# Reading an antibody interface with a bacterial ubiquitin-like protein

Target, a bacterial ubiquitin-like domain-containing protein: MDNPNKPHRSLKVIVIYPPAANPFQDEIVSREETVGALKKRVLVAFGLTEGPQPDGSTTTYTLHHGKDELTDPSQSLGAIAGDKPVLQLKLAQQVTQGDGR

Starting antibody Fv: VH: DVQLQESGPSLVKPSQTLSLTCSVTGDSITYNYWSWIRKFPGNRLEYMGYVSYRGNTDYNPSLKSRISITRDTSKNQYYLDLNSVTTEDTATYYCANSDLHYWGQGTLVTVSA VL: DIVLTQSPATLSVTPGNSVSLSCRASQSIDFLLHWYQQKSHESPRLLIKATDYRLSGIPSRFSGSGSGTDFTLSINSVETEDFGMYFCQQSNGQPYTFGGGTKLEIK

Predicted structure:
């Protein structure tokens, strides 16, 4: 029997990466999972890597909840979702060119 | 490229079960969601529900207990069963992937005595 | 259910002119609003995903904007192949819902 005062409710997490034809989806995610941990799983699922690229540019990715960038990798997904059972996020690519010298 | 194709009867009698198949090529249905949508005469679109990569389903409440979406991963197919149909279920039925990016060509199902 | 209200229901336009199609949600749907084109005897075609991301192969005269409850599809310099039905769809809440559509027609 579930204790109604206990915050054990799992989350369904959906991360839209607009270039991809399908979102990342996980139907059972711990509310204690962090933004940083989720981002790592999401990047693997999309086959994406961060860092220097062969053309000299640097690629990073950011997660967004609505208009807000999620900048604290230690923040829990439960804190972002509040009482909602579903958390929907957007993944965006950031490309930084090398220094021109 | 992902391709989806609906198949099934084009005419169903009232009170019967409407059964459709979606055949998927270019992707595995063990990954992502797989959806059914229908378009009524008069251009109204209705999202009917999906089956997930885990085999879980989520149905439009408007269809209550009449709808069942199932899959056969060995055939890379998923299915729509709509029970107890009436003439109001006459529509073009589409299958689509989770982002509704890839759609089948649609199949018109007429419910008529 | 989240209701999407599209306006106008019909939009008559001379090719070369620009138009804006409106989709208003009954509650905030964040950025989770998508735009489709459907021509006669065809399946819906996704044009714009997540408010403003134009898919590969979609002409640059199409753009999307908005947030929360108010969203717009803009078509700059309408071409004859653009005539047909346009639908918005939200994926913020279940069930996913579609707007009633805007018919874009020549005039």
């Amino acid at each position: 029997m579930d204790n109604p005062n206990k915050p054990h409710r799992s989350l369904k997490v959906i991360v839209i990466y607009p270039p991809a034809a399908n979102p990342f989806q996980d139907e059972i995610v711990s509310r204690e999972e962090t933004v940083g941990a989720l981002k790592k799983r999401v990047l693997v699922a999309f086959g994406l890597t961060e860092g220097p690229q062969p053309d000299g540019s640097t690629t990073t990715y950011t997660l967004h909840h609505g208009k807000d960038e999620l900048t604290d990798p230690s923040q829990s997904l439960g804190a972002i979702a509040g009482d909602k059972p579903v958390l929907q996020l957007k993944l965006a690519q950031q490309v930084t060119q090398g220094d021109g010298r | 490229d992902v391709q989806l194709q609906e198949s099934g009867p084009s005419l169903v009698k009232p009170s019967q079960t409407l059964s459709l198949t979606c055949s998927v090529t270019g992707d595995s249905i063990t990954y992502n969601y797989w959806s059914w949508i229908r378009k009524f005469p008069g251009n109204r679109l209705e999202y009917m529900g999906y089956v997930s990569y885990r085999g879980n389903t989520d149905y439009n409440p408007s269809l209550k207990s009449r709808i069942s979406i199932t899959r056969d991963t060995s055939k890379n197919q998923y299915y729509l069963d709509l029970n107890s149909v009436t003439t109001e279920d006459t529509a073009t039925y589409y299958c689509a992937n989770s982002d509704l990016h890839y759609w089948g060509q649609g199949t018109l199902v007429t419910v008529s005595a | 259910d989240i209701v999407l209200t599209q306006s106008p229901a019909t939009l008559s336009v001379t090719p070369g002119n620009s138009v804006s199609l409106s989709c208003r949600a009954s509650q905030s749907i964040d950025f989770l609003l998508h735009w489709y084109q459907q021509k006669s005897h065809e399946s819906p075609r996704l044009l714009i995903k997540a408010t403003d991301y134009r898919l590969s192969g979609i002409p640059s005269r199409f753009s999307g904007s908005g947030s929360g409850t108010d969203f717009t599809l803009s078509i700059n310099s309408v071409e004859t192949e653009d005539f047909g039905m346009y639908f918005c769809q939200q994926s913020n809440g279940q069930p996913y819902t579609f707007g009633g559509g805007t018919k874009l027609e020549i005039k």

The site combined target strands carrying Lys12, Ile16, Gln25 and Gln88 with loops carrying Pro18 through Pro23 and Glu27. The heavy chain met Lys12, Ala21 through Pro23, Gln25 and Glu27, while the light chain covered Ile16, Pro18 through Ala20 and Gln88.

All structures and changes in binding were computed, not measured. Each candidate was built from and compared with the reference, the best design up to that point. Numbering runs sequentially along each chain.

## Candidate 1

Heavy-chain tryptophan in place of Tyr31 and aspartate in place of Asn56, with light-chain arginine in place of Phe31, ranked far worse. No reliable complex emerged. Tyr31 had made no lasting contact and Phe31 only grazed target Gly66, but Asn56, in CDR-H2, had hydrogen-bonded to target Glu27. Aspartate there may have repelled the glutamate.

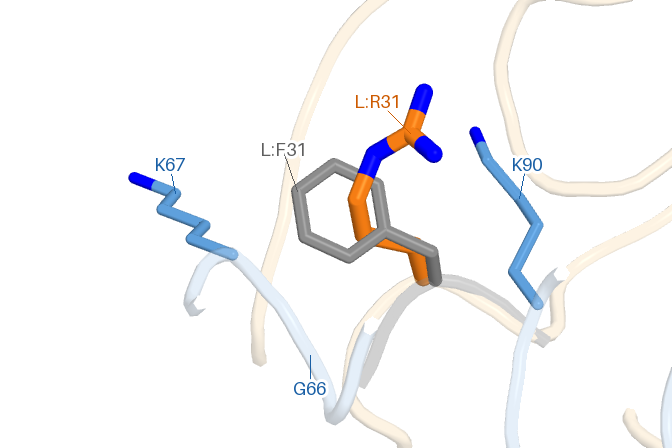
Light-chain arginine (orange) in place of Phe31 (gray), overlaid on the reference pose, with target Gly66, Lys67 and Lys90 (blue). In every panel, a dashed line is a polar contact in that particular model; only those that persist from model to model count as bonds in the text.

## Candidate 2

Heavy-chain proline in place of Tyr53 and leucine in place of Asp99, with light-chain tryptophan in place of Asp30 and arginine in place of Ser91, ranked far worse and left the binding mode uncertain. Tyr53 had hydrogen-bonded to the target's Glu27 backbone, and Ser91's backbone to target Gln88. Proline's rigidity or arginine's bulk could have disturbed these bonds.

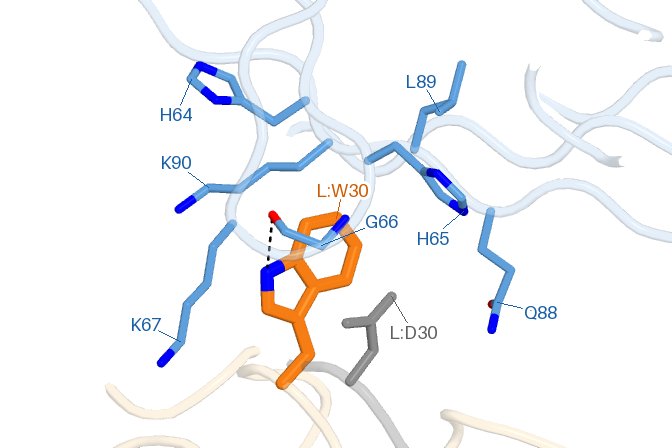
Light-chain tryptophan in place of Asp30, near target His65, Gly66 and Gln88.

## Candidate 3

With isoleucine in place of heavy-chain Tyr33, the design ranked worse and could not be placed confidently. This CDR-H1 tyrosine had lain against target Lys12 and Gln25, hydrogen-bonding to the latter. A shorter, branched side chain probably could not replace its broad ring.

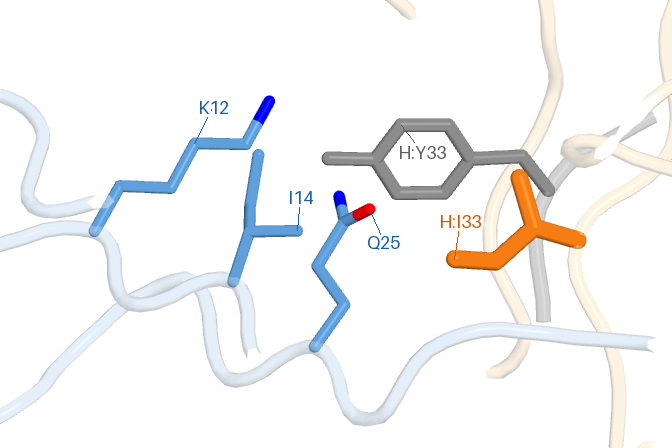
Heavy-chain isoleucine in place of Tyr33, with target Lys12, Ile14 and Gln25.

## Candidate 4

Tyrosine in place of light-chain Lys49 ranked far worse, with no dependable pose. Although a framework residue, the lysine had rested against target Pro18 and hydrogen-bonded to the backbone of Pro18 and Ala20. A flexible amine suits exposed carbonyl oxygens, and a rigid ring presumably could not engage them the same way.

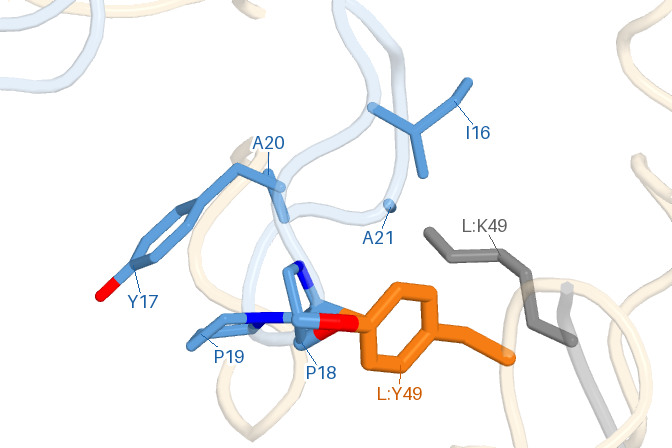
Light-chain tyrosine in place of Lys49, beside target Pro18, Pro19 and Ala20.

## Candidate 5

Glutamine in place of heavy-chain His101 ranked about the same. This CDR-H3 position went from brushing target Ala21 to resting against it, and heavy-chain Tyr53 and Arg54 settled against target Glu27. The added contact brought no clear predicted benefit, so the reference stayed.

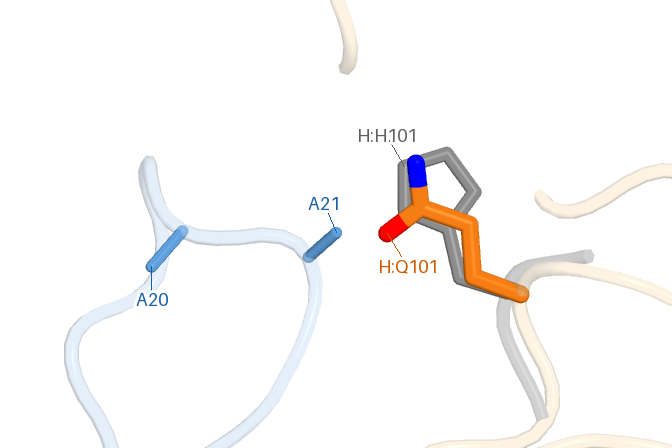
Heavy-chain glutamine in place of His101, near target Ala20 and Ala21.

## Candidate 6

Four heavy-chain substitutions came together: glutamine in place of Asn32, phenylalanine in place of Tyr33, phenylalanine in place of Asp99 and glutamine in place of His101. The candidate ranked far better and became the reference.

Asp99, in CDR-H3, had held a charge against target Ala21, Asn22 and Pro23. Phe99 gave up Asn22 and reached Ile16, plausibly a better match for this largely nonpolar patch. Phe33 lost the hydrogen bond to target Gln25 but kept its packing there and against Lys12, adding Glu27. Gln32 still met target Asn22, and Gln101 met Ala21. Elsewhere, heavy-chain Arg54 gained contact with target Glu27 and Ile28, and light-chain Phe31 with Ile16. Only Gln101 had been tested alone, to little effect, so no single substitution could take the credit.

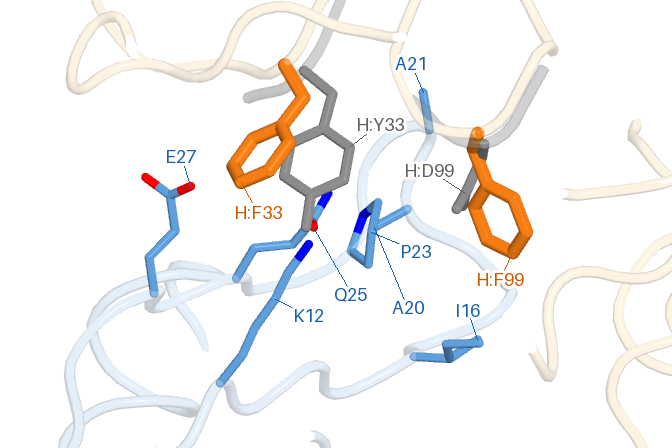
Heavy-chain phenylalanines in place of Asp99 and Tyr33, with target Lys12, Ile16, Pro23, Gln25 and Glu27.

## Candidate 7

Heavy-chain arginine in place of Ser52, leucine in place of Tyr53 and threonine in place of Ser98, plus light-chain tyrosine in place of Asp30, ranked far worse. The complex became uncertain. Ser52 and Ser98 had hydrogen-bonded to target Glu27 and Asn22 respectively, while the other two barely reached the target. Arginine complements glutamate in charge but may have been too large for a serine's space.

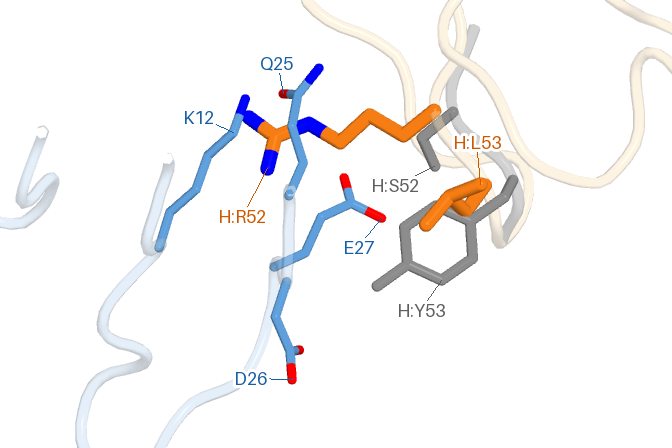
Heavy-chain leucine in place of Tyr53 and arginine in place of Ser52, overlaid on the reference pose near target Gln25, Asp26 and Glu27.

## Candidate 8

Valine in place of light-chain Leu32 ranked better and was carried forward. This CDR-L1 position kept its contact with target Ile16 but released Gln88. The backbones of light-chain Ser91 and Asn92 lost their hydrogen bonds to Gln88, and Asn92's side chain formed one instead. The smaller residue perhaps let the polar glutamine settle more comfortably while still covering the isoleucine.

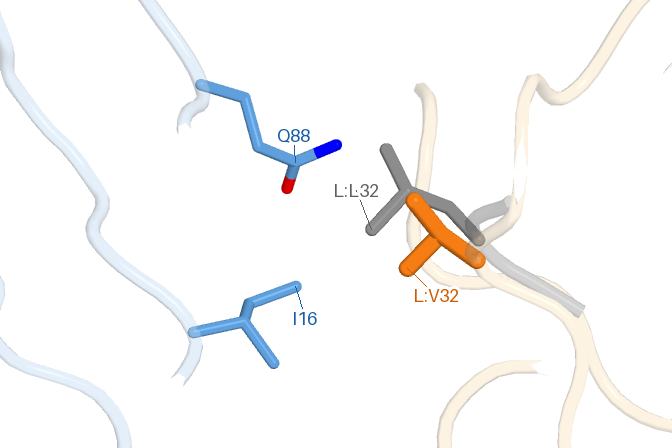
Light-chain valine in place of Leu32, with target Ile16 and Gln88.

## Candidate 9

Heavy-chain serine in place of Asn56, with light-chain valine in place of Ile29 and phenylalanine in place of Tyr96, ranked better and became the reference. Ser56 kept the hydrogen bond to target Glu27 while shedding asparagine's packing. Heavy-chain Tyr53 now lay against Glu27, and Arg54 formed a salt bridge with it. Serine may have made room for them, although the light-chain substitutions, neither in steady contact with the target, could have helped indirectly.

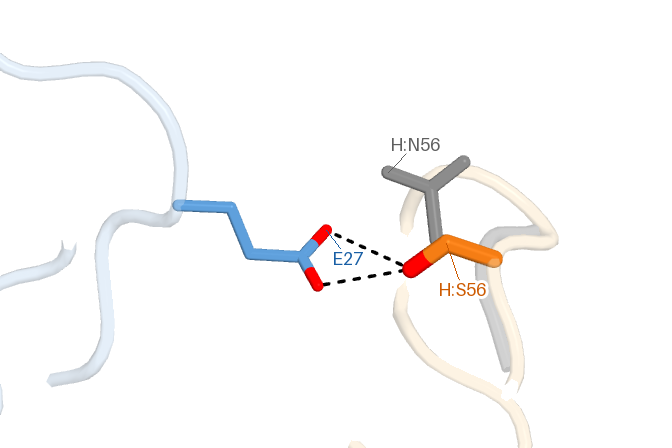
Heavy-chain serine in place of Asn56, beside target Glu27.

## Candidate 10

Heavy-chain threonine in place of Phe33 and glutamate in place of Tyr50, with light-chain tyrosine in place of Lys49 and phenylalanine in place of Tyr53, ranked far worse. No trustworthy pose was found. The heavy-chain pair had both engaged target Lys12, and the light-chain pair Pro18. The Lys49 substitution had already been costly alone, so the others were hard to judge.

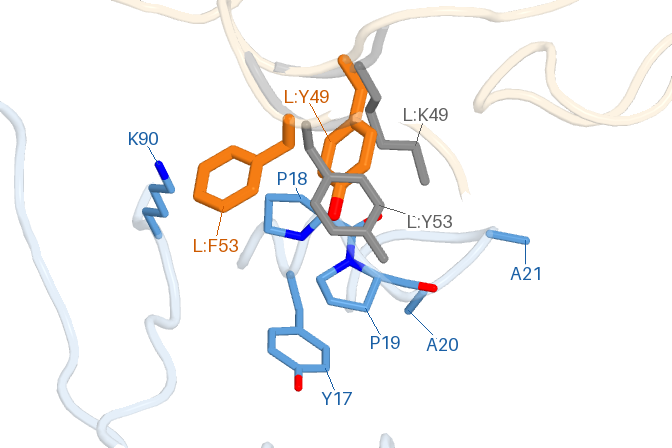
Light-chain tyrosine in place of Lys49 and phenylalanine in place of Tyr53, overlaid on the reference pose near target Pro18, Pro19 and Ala20.

## Candidate 11

Heavy-chain tyrosine in place of Ser52 and methionine in place of Phe99, plus light-chain leucine in place of Phe31 and phenylalanine in place of Tyr53, ranked far worse, without a convincing complex. Phe99 and Phe31 had both covered target Ile16. Losing those rings, or crowding Ser52's bond to target Glu27, might explain it.

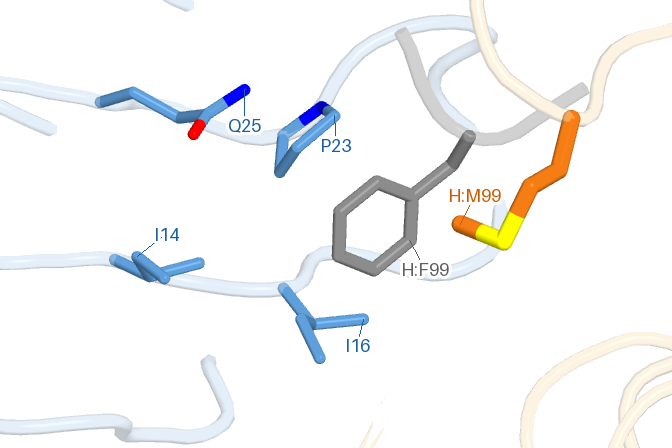
Heavy-chain methionine in place of Phe99, overlaid on the reference pose with target Ile14, Ile16 and Pro23.

## Candidate 12

With heavy-chain leucine in place of Phe33 and tyrosine in place of Arg54, and light-chain asparagine in place of Asp30, the design ranked far worse. Its placement was unresolved. Asp30 had only skimmed target Gly66, so likelier causes were losing the ring against target Lys12 and Gln25 or the positive charge paired with Glu27.

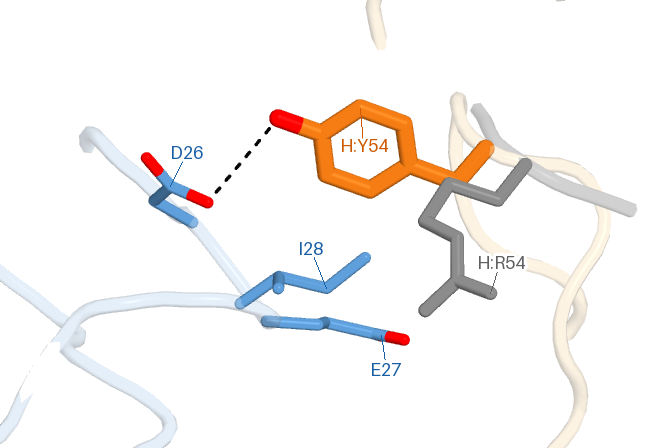
Heavy-chain tyrosine in place of Arg54, near target Asp26, Glu27 and Ile28.

## Candidate 13

Valine in place of light-chain Leu55 left the ranking essentially unchanged, and the reference stood. Neither side chain at this CDR-L2 position made lasting contact with the target.

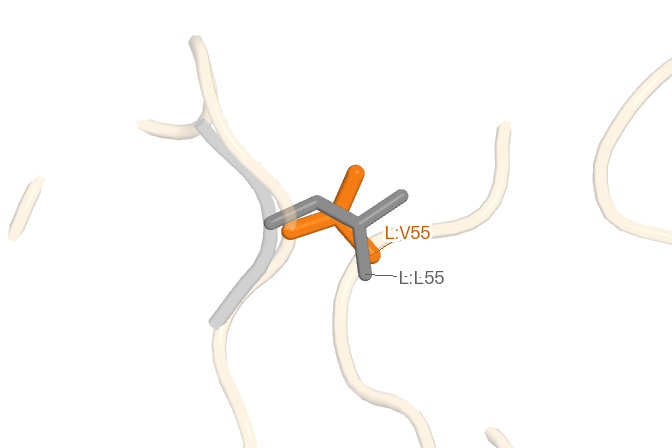
Light-chain valine in place of Leu55, with no target residue close enough to draw.

## Candidate 14

Heavy-chain serine in place of Phe33, histidine in place of Ser52 and isoleucine in place of Gln101, with light-chain tyrosine in place of Lys49, ranked far worse. The binding mode was unclear. Removing the lysine that held the target's Pro18 and Ala20 backbone could have sufficed, though Phe33's ring and Ser52's hydroxyl were also gone.

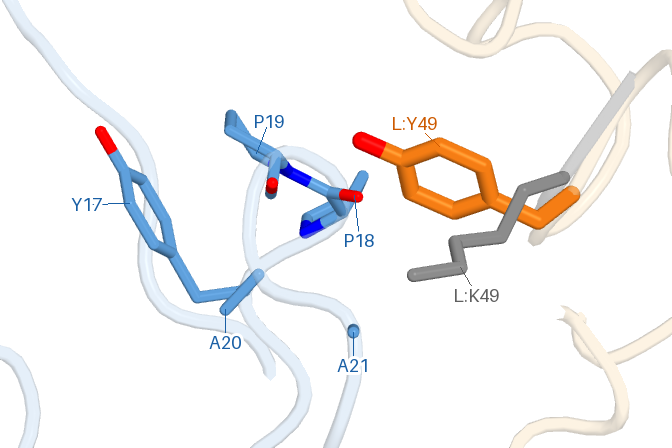
Light-chain tyrosine in place of Lys49, overlaid on the reference pose beside target Pro18, Pro19 and Ala20.

## Candidate 15

Heavy-chain valine in place of Phe33, arginine in place of Ser56 and leucine in place of Phe99, plus light-chain serine in place of Tyr53, ranked far worse. Val33 only grazed target Gln25, Leu99 slipped from Ile16 toward Asn22, and light-chain Ser53 kept Pro18 but lost Pro19. Arg56 formed a salt bridge with target Glu27, yet heavy-chain Tyr53 and Arg54 lost packing there, and Tyr53 its hydrogen bond. The new bridge and light-chain gains at target Gln88 and Leu89 apparently could not offset these losses.

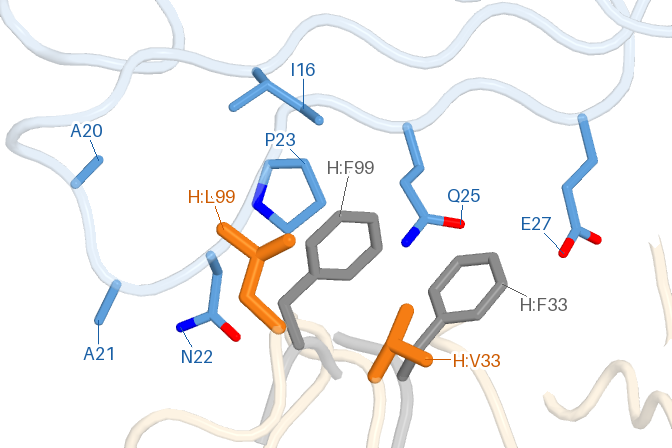
Heavy-chain leucine in place of Phe99 and valine in place of Phe33, with target Ile16, Asn22, Pro23 and Gln25.

## Candidate 16

Heavy-chain isoleucine in place of Arg54, with light-chain tryptophan in place of Phe31 and methionine in place of Tyr53, ranked far worse and yielded no reliable pose. Isoleucine could not preserve the salt bridge to target Glu27. Tryptophan may have crowded target Ile16 and Lys90, and methionine offered no ring to Pro18 and Pro19.

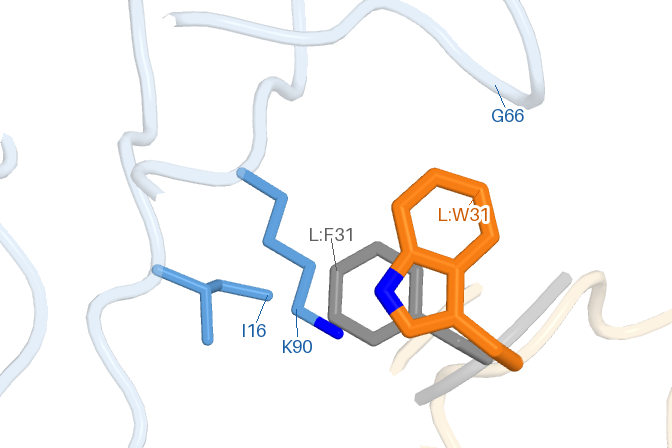
Light-chain tryptophan in place of Phe31, overlaid on the reference pose with target Ile16, Gly66 and Lys90.

## What this target wants from a binder

Candidate 9 was the best overall, ranking far better than the start with a confidently predicted interface. It carried heavy-chain Gln32, Phe33, Ser56, Phe99 and Gln101, and light-chain Val29, Val32 and Phe96.

Final design: VH: DVQLQESGPSLVKPSQTLSLTCSVTGDSITYQFWSWIRKFPGNRLEYMGYVSYRGSTDYNPSLKSRISITRDTSKNQYYLDLNSVTTEDTATYYCANSFLQYWGQGTLVTVSA VL: DIVLTQSPATLSVTPGNSVSLSCRASQSVDFVLHWYQQKSHESPRLLIKATDYRLSGIPSRFSGSGSGTDFTLSINSVETEDFGMYFCQQSNGQPFTFGGGTKLEIK

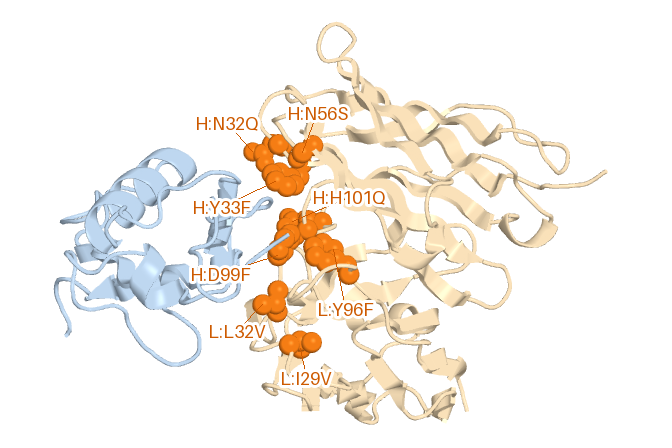
The final complex, target pale blue and binder pale orange, with side chains that differ from the start as orange spheres.

The predictions favor an aromatic ring at heavy-chain 33 against target Lys12 and Gln25. Around target Ile16, they favor phenylalanines at heavy-chain 99 and light-chain 31, with a compact valine at light-chain 32. Target Glu27 appears best served by small hydrogen-bond donors at heavy-chain 52 and 56, alongside Tyr53 and Arg54. The target's Pro18 to Ala20 loop suits light-chain Lys49 for its backbone and Tyr53 for its prolines. Heavy-chain Tyr50, Asn97 and Ser98 and light-chain Asn92 complete the modelled hydrogen bonding.

Single substitutions argue most directly against tyrosine at light-chain 49 and isoleucine at heavy-chain 33. With less certainty, because the changes came in groups, the predictions also disfavor other nonaromatic residues at heavy-chain 33, bulk at heavy-chain 52, loss of Arg54's charge and an acidic side chain facing target Glu27.